Edits to a minibinder for Mini-ribonuclease 3

The target was Mini-ribonuclease 3 from Clostridia, possibly a single domain of it. Its site was mostly helical, mixing nonpolar and charged side chains, with some loops alongside.

Target sequence: MKTPEKGQDGELKLLERFEGERVNQMSPVLLAYVGDAVYELYVRTQLLAKGNRPVGEVHRDAVSLVRASTQARLLKEISPQLSEEEKDVIRRARNNKRLTPPRNVDISDYRLSTGLEALFGYLYLKGEEEKLNKYMSLVLSEFEKLEVPAI

Starting binder, 75 residues with two helices: NEDNEEEREFYEFERAGLKALLARTYRRLDDLEADEDADEEVIEVLRRIIDAMENFIDALTAIIRALEDADDDDQ

The two are predicted to dock like this:
């Protein structure tokens, strides 16, 4: 029996018609809309793959991983691993002056979380499956450090 | 039993999360479709992502049903 996540990444890559130059010119807000969906879908797929955890803990992790404050911290931790092109995407999304945070969300956290989402939207639209998997694994690894003290 | 119930609850939590994401993504799609200047290719990307979420939700639903059937067969 195959797990549910195996077919999803393949189906998402069916949009092979997006060229790199086209994606580089897209609005960072639009990239973040795509990335919001892609990021959370990847998070939930990876949490399914890790089984053998109490369901309440997995649920709490899923909610935390998509929270703006957590995303902002995770972006700071993974930034050294990113290429200059990827950092530029994040910077354009963060610097969008029209960003209005939801109620009870810090503006600095919201801008960073939008940058993280724009990064994932950018990579998805370019078909960078290996980078998507790499950066999601890095995000999850850094998240574990935030939730479980080193022993 | 408890193992099947805990596993089923796990998949139900994941499905509920994906349903919430799906609803949020539909709202964003509606906003973009009402915008005269919206990029039609981004709209199509969101529609394809929605299709992927629905397929994932369907797969989780099938797993949940299989776990329910296994409990019934153990009676």
């Amino acid at each position: 029996m195959k797990t549910p996540e195996k077919g999803q990444d393949g189906e998402l890559k069916l949009l092979e018609r997006f060229e790199g130059e086209r994606v580089n010119q897209m609005s960072p807000v639009l990239l973040a809309y795509v990335g919001d969906a892609v990021y959370e879908l990847y998070v939930r797929t990876q949490l399914l793959a890790k089984g053998n955890r109490p369901v309440g803990e997995v649920h709490r992790d899923a909610v935390s991983l998509v929270r703006a404050s957590t995303q902002a911290r995770l972006l700071k931790e993974i930034s050294p691993q990113l290429s200059e092109e990827e950092k530029d995407v994040i910077r354009r999304a963060r610097n969008n002056k029209r960003l209005t945070p939801p109620r009870n969300v810090d503006i600095s956290d919201y801008r960073l979380s939008t940058g993280l989402e724009a990064l994932f939207g950018y990579l998805y639209l370019k078909g960078e499956e290996e980078k998507l998997n790499k950066y999601m694994s890095l995000v999850l690894s850094e998240f574990e450090k935030l939730e479980v003290p080193a022993i | 039993n408890e193992d099947n119930e805990e596993e089923r609850e796990f998949y139900e939590f994941e499905r509920a999360g994906l349903k919430a994401l799906l609803a949020r993504t539909y709202r964003r799609l509606d906003d973009l479709e009402a915008d005269e200047d919206a990029d039609e290719e981004v709209i199509e990307v969101l529609r394809r992502i929605i299709d992927a979420m629905e397929n994932f939700i369907d797969a989780l639903t099938a797993i949940i049903r299989a776990l329910e059937d296994a409990d019934d067969d153990d009676q």

All structures and binding effects were computed rather than measured, and may be mistaken. Each design was built on and compared with the incumbent, the best so far. Residues belong to the binder unless marked as the target's.

Design 1. The edits were tryptophan in place of Glu9, glycine in place of Leu18 and methionine in place of Arg48. Only Leu18 had a steady partner, target Arg44. The predicted binding outlook was negative. No reliable pose emerged; glycine may have cost both packing and helix stability.

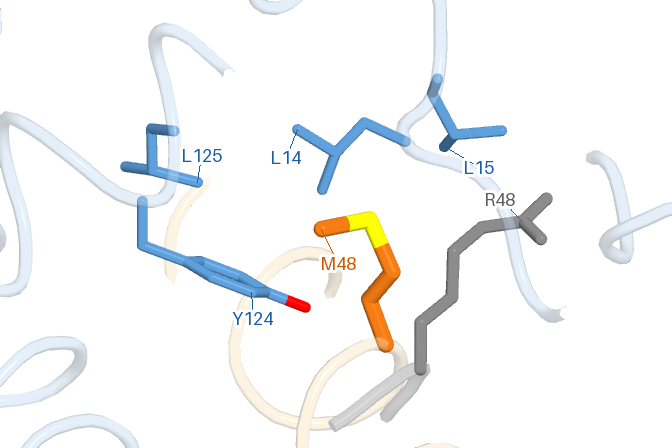
Methionine in place of Arg48 near target Leu14, Leu15, Tyr124 and Leu125, with the old side chain gray, the new orange and target residues blue. In every panel, a dashed line is a polar contact in that particular model; the text follows the consensus of the predictions, so the two can differ.

Design 2. Glutamine went in place of Thr25, phenylalanine in place of Arg28 and threonine in place of Val42. Thr25 had grazed target Ala37, Arg28 had met target Tyr33 and Asp36, and Val42 target Met26 and Leu30. The takeaway was a sharp deterioration in predicted binding. The complex could not be modelled confidently; threonine's hydroxyl perhaps suited its nonpolar surroundings poorly.

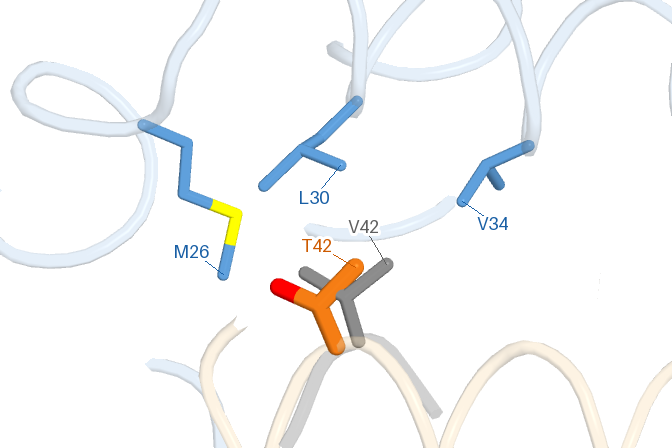
Threonine in place of Val42, overlaid on the earlier pose, with target Met26, Leu30 and Val34.

Design 3. The lone edit was histidine in place of Arg28, which had packed against target Tyr33 and Asp36 and formed a salt bridge with the latter. Predicted affinity stood far above the starting design's, making this the incumbent. His28 kept both neighbors without the bridge, and Asp31 gained a hydrogen bond to target Tyr33. The compact ring may have fitted better, although Glu14 and Leu21 lost some packing.

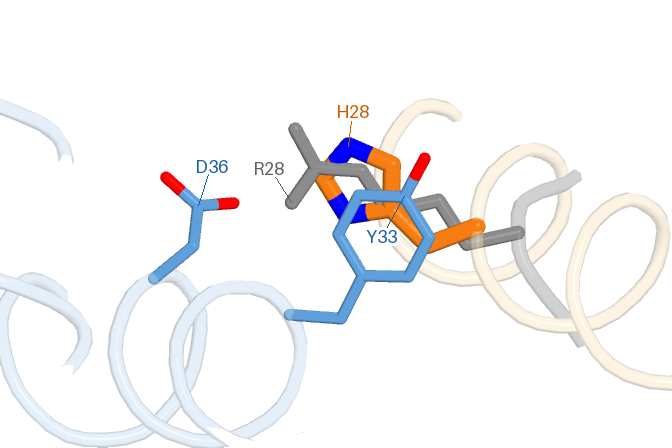
Histidine in place of Arg28, with target Tyr33 and Asp36.

Design 4. Aspartate went in place of Glu14 and alanine in place of Arg48, which had formed salt bridges with target Arg44 and Glu16 respectively. Carrying these, the binder was impaired in predicted binding. Asp14 kept its bridge, Ala48 only skimmed target Lys2 and Pro4, and Met53 left target Ala37. Lost contacts or aspartate's low helix propensity could have been responsible.

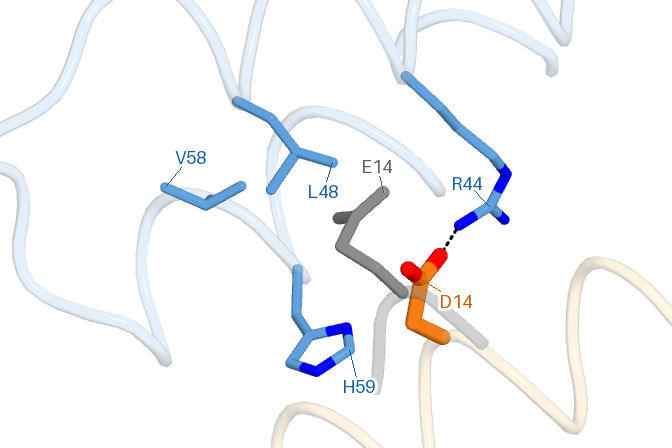
Aspartate in place of Glu14, with target Arg44, Leu48, Val58 and His59.

Design 5. This had methionine in place of Leu18, which lay against target Arg44, and leucine in place of Phe56, which lay against target Leu48. The computed outlook was about neutral, and the incumbent stayed. Met18 added target Leu41, which Leu56 only brushed, having left target Leu48. Gain and loss may have cancelled.

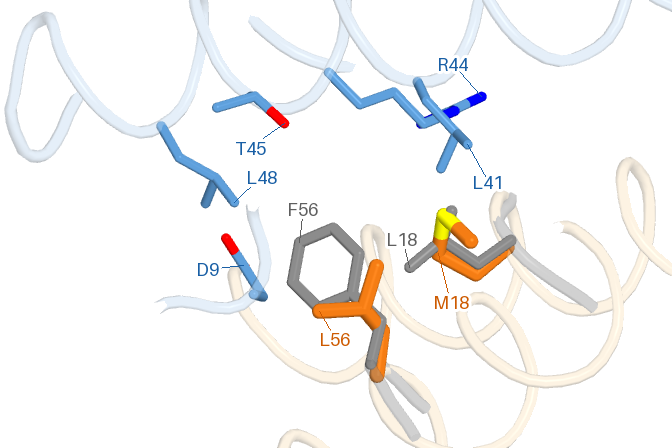
Leucine in place of Phe56 and methionine in place of Leu18, with target Leu41, Arg44, Thr45 and Leu48.

Design 6. Methionine went in place of Phe13, a neighbor of target His59, and leucine in place of Arg48, the partner of target Glu16. The takeaway was that modelled binding deteriorated greatly. Met13 touched target Val55 and His59, while Leu48 grazed target Leu14. Losing the aromatic ring, the salt bridge or both plausibly mattered.

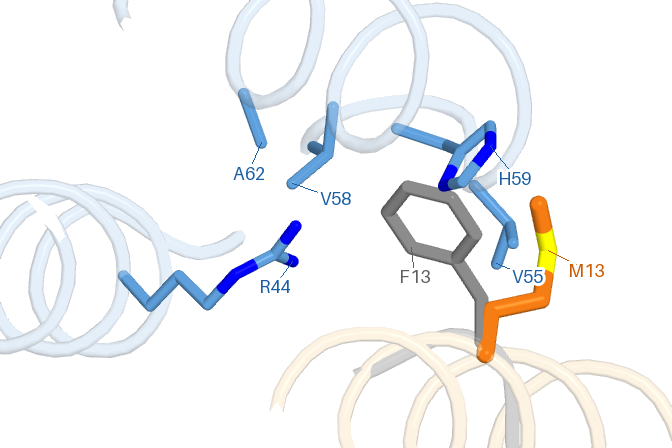
Methionine in place of Phe13, with target Val55, Val58 and His59.

Design 7. The edits were tryptophan in place of Phe10, which contacted target Leu48, Val55 and Val58, and arginine in place of Glu41, which touched target Phe18 and paired with target Arg22. Predicted affinity fell below the incumbent's. Trp10 kept its neighbors, but Arg41 put positive charge beside target Arg22, a likely repulsion. Arg48 also lost its bridge.

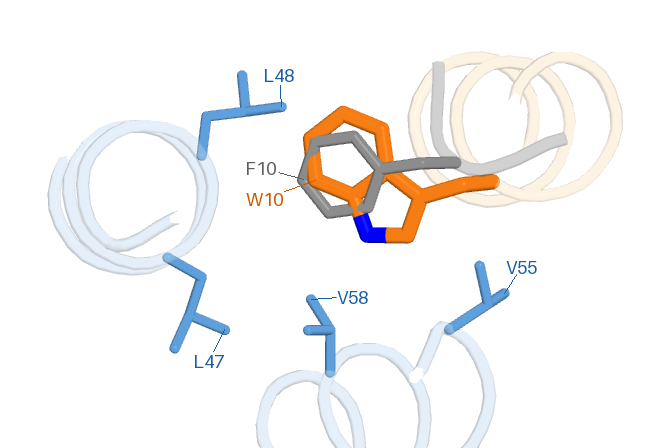
Tryptophan in place of Phe10, with target Leu48, Val55 and Val58.

Design 8. Aspartate went in place of Glu41, leucine in place of Ile49 and alanine in place of Asp51. Glu41 had met target Phe18 and Arg22, Ile49 target Tyr124, and Asp51 nothing steadily. With these, the binder was essentially unchanged in predicted binding and was not kept. Asp41 preserved its contacts, and Leu49 shifted to target Val38. Arg48's bridge disappeared, suggesting it was not essential.

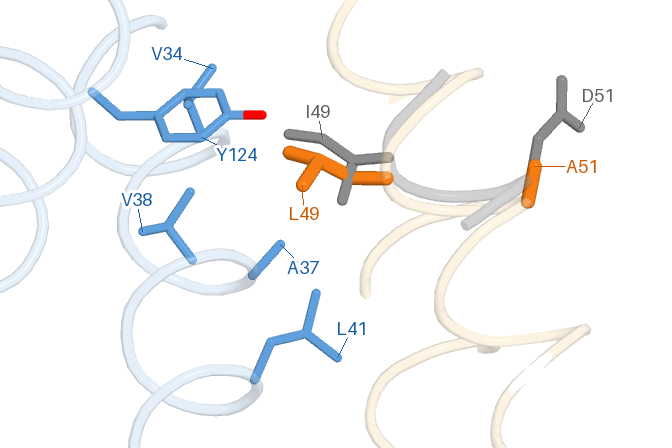
Leucine in place of Ile49 and alanine in place of Asp51, with target Val34, Val38 and Tyr124.

Design 9. This had aspartate in place of His28, beside target Tyr33 and Asp36, and isoleucine in place of Val42, against target Phe18, Met26 and Leu30. The predicted outlook was strongly negative. No trustworthy pose was found, perhaps because Asp28 brought negative charge toward target Asp36.

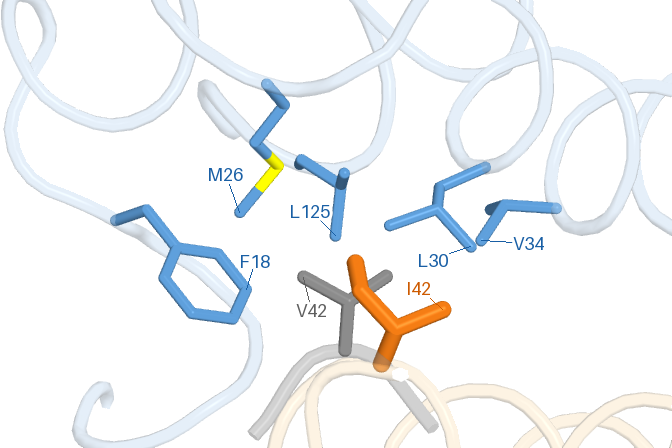
Isoleucine in place of Val42, with target Phe18, Met26, Leu30 and Leu125.

Design 10. Methionine went in place of Phe13, phenylalanine in place of Leu32 and serine in place of Asp39. The old residues had met target His59, target Leu30 and Tyr33, and target Arg22 respectively. The takeaway was much poorer computed binding. Met13 and Phe32 retained their partners, but Ser39 lost the loop's salt bridge, one possible cause.

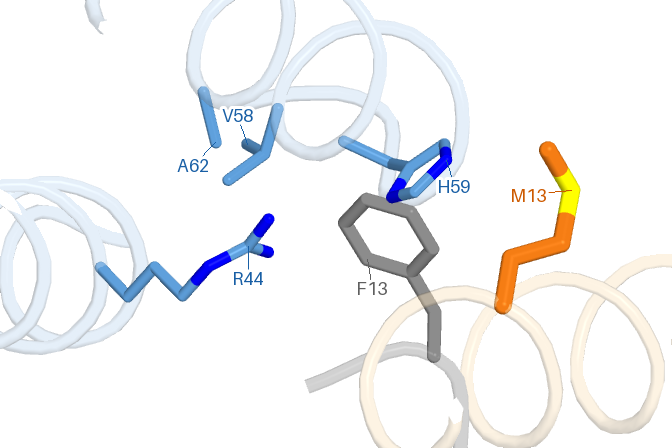
Methionine in place of Phe13, with target Val58, His59 and Ala62.

Design 11. The edits were threonine in place of Phe13, against target His59, and tyrosine in place of Leu32, against target Leu30 and Tyr33. Expected affinity stood far below the incumbent's. Thr13 still reached target His59, while Tyr32 lost target Tyr33. A smaller side chain at 13 or a bulkier one at 32 may have fitted poorly.

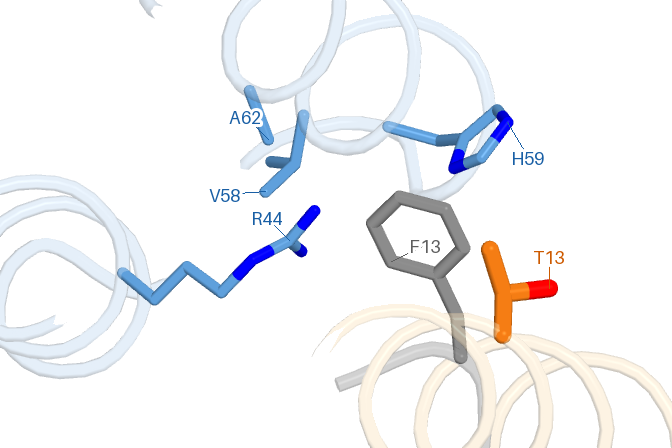
Threonine in place of Phe13, with target Val58, His59 and Ala62.

Design 12. Methionine went in place of Leu18, alanine in place of Leu21 and isoleucine in place of Val42. Leu18 had touched target Arg44, Leu21 target Glu40 and Leu41, and Val42 target Phe18, Met26 and Leu30. Carrying these, the binder improved in predicted binding and became the incumbent. Met18 added target Leu41, Ala21 kept only target Glu40, and Ile42 added target Leu125. Arg24, Ile49 and Phe56 gained packing too, so alanine may have let the helices settle closer. Ile42's presence here pointed to Asp28 as the likelier problem in design 9.

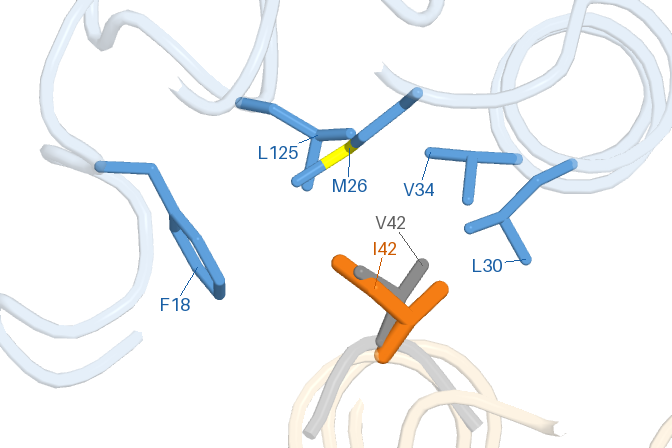
Isoleucine in place of Val42, with target Phe18, Met26, Leu30 and Leu125.

Design 13. The only edit was aspartate in place of Glu41, which met target Phe18 and Arg22. The modelled outlook was roughly neutral, so the incumbent remained. Asp41 kept both partners and the salt bridge, suggesting that either acid served.

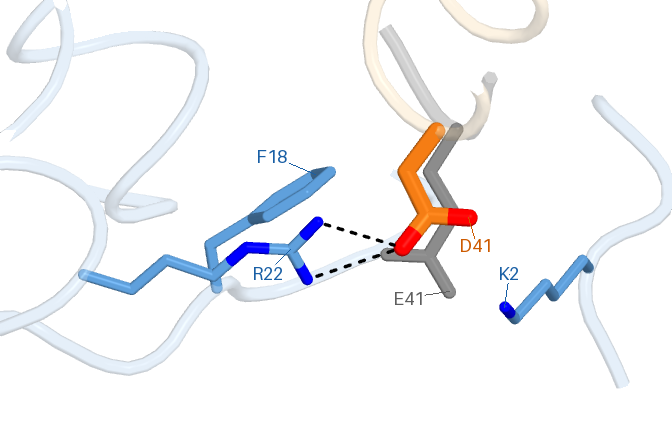
Aspartate in place of Glu41, with target Phe18 and Arg22.

Design 14. This had tyrosine in place of Phe13, leucine in place of Ala21 and lysine in place of Arg48. Phe13 had touched target His59 and Val63, Ala21 target Glu40, and Arg48 target Leu15 and Glu16. The takeaway was that predicted binding deteriorated. Tyr13 lost target Val63 and Lys48 the salt bridge. The packing recently gained by Arg24, Ile49 and Phe56 vanished, possibly through Leu21's bulk.

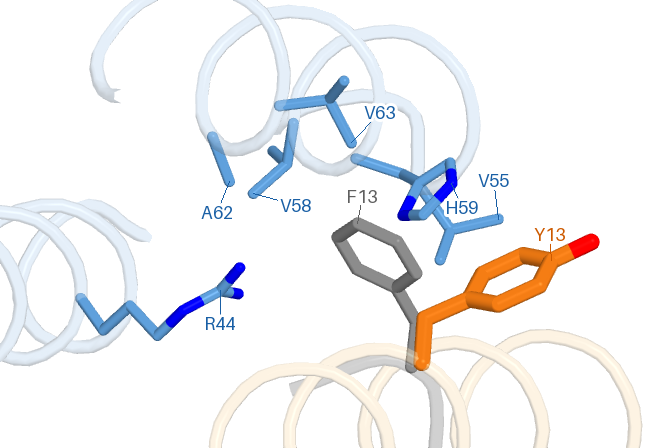
Tyrosine in place of Phe13, with target Val58, His59 and Val63.

Design 15. Leucine went in place of both Glu14 and Ile49. Glu14 had paired with target Arg44 and touched target Leu48; Ile49 had touched target Ala37 and Tyr124. Predicted affinity rose above the incumbent's, and both edits were carried forward. Leu14 packed against target Arg44, Leu47 and Leu48, while Leu49 added target Val38 and Leu41. Broader nonpolar contact apparently outweighed the lost bridge, though neither edit was tested alone.

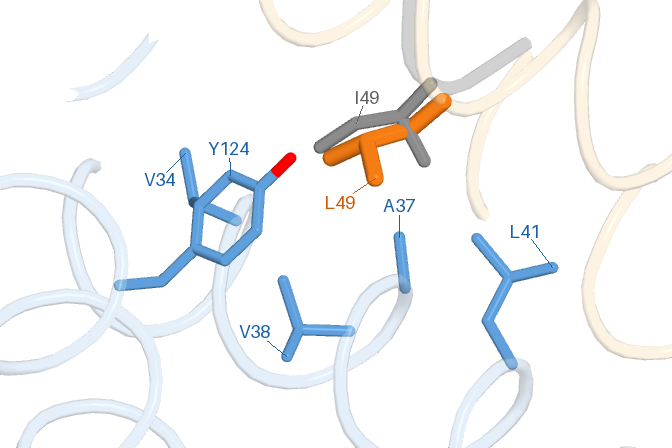
Leucine in place of Ile49, with target Ala37, Val38, Leu41 and Tyr124.

Design 16. The single edit was leucine in place of Ala21, next to target Glu40. Carrying it, the binder was severely impaired in predicted binding. Leu21 found no additional partner, while Phe10 lost target Asn52 and Phe13 lost target Arg60. The larger side chain probably displaced the first helix.

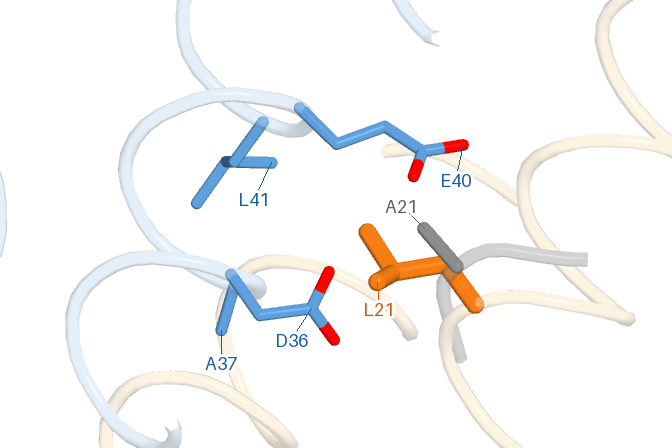
Leucine in place of Ala21, with target Ala37, Glu40 and Leu41.

Design 17. Arginine went in place of Glu6, which grazed target Pro54, and alanine in place of Asp72, which had no steady partner. The computed outlook was about neutral, leaving the incumbent unchanged. Arg6 only skimmed target Asn52, Arg53 and Pro54, and Ala72 made no lasting contact. Nearby packing rearranged, but both positions seemed peripheral.

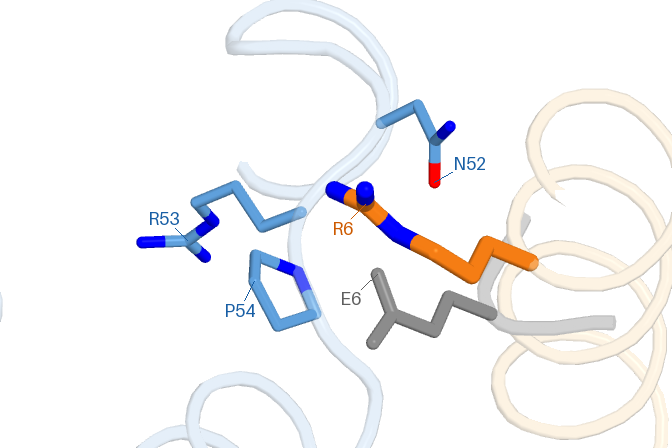
Arginine in place of Glu6, with target Asn52, Arg53 and Pro54.

Design 18. The edits were glutamine in place of Glu7, tryptophan in place of His28 and tyrosine in place of Glu41. Glu7 had no steady partner, His28 met target Tyr33, and Glu41 target Phe18 and Arg22. The takeaway was a steep drop in predicted binding. Gln7 stayed free and Trp28 kept its neighbor, but Tyr41 traded both partners for target Leu15. The lost bridge or tryptophan's bulk could have explained it.

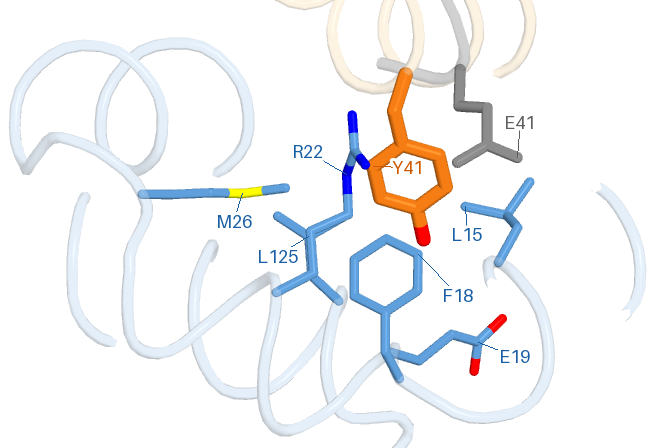
Tyrosine in place of Glu41, with target Leu15, Phe18 and Arg22.

The best overall was design 15, confidently modelled and predicted to bind far better than the start. It carried the edits Leu14, Met18, Ala21, His28, Ile42 and Leu49.

Final sequence: NEDNEEEREFYEFLRAGMKAALARTYRHLDDLEADEDADEEIIEVLRRLIDAMENFIDALTAIIRALEDADDDDQ

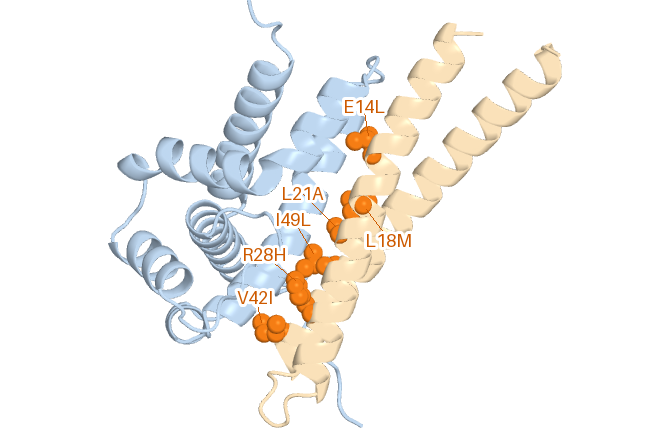
The final complex, with the target pale blue, the binder pale orange and side chains that differ from the start as orange spheres.

The predictions favored histidine at binder position 28, against target Tyr33, and alanine over leucine at 21, facing target Glu40; single edits supported both. They also favored nonpolar coverage, though these edits came in groups: Leu14 and Met18 along target Leu41, Arg44 and Leu48, Ile42 among target Phe18, Met26, Leu30 and Leu125, and Leu49 between target Ala37, Val38 and Tyr124. Around that core, the best models kept acids at 39 and 41 for target Arg22, and Arg24 for target Asp36 and Glu40. Phe13 and Arg48 looked worth keeping, since every design replacing either scored lower, always alongside other edits. The predictions argued against bulk at 21 and, less directly, against glycine at 18, acidic or large aromatic residues at 28, aromatics at 32, and positive charge facing target Arg22.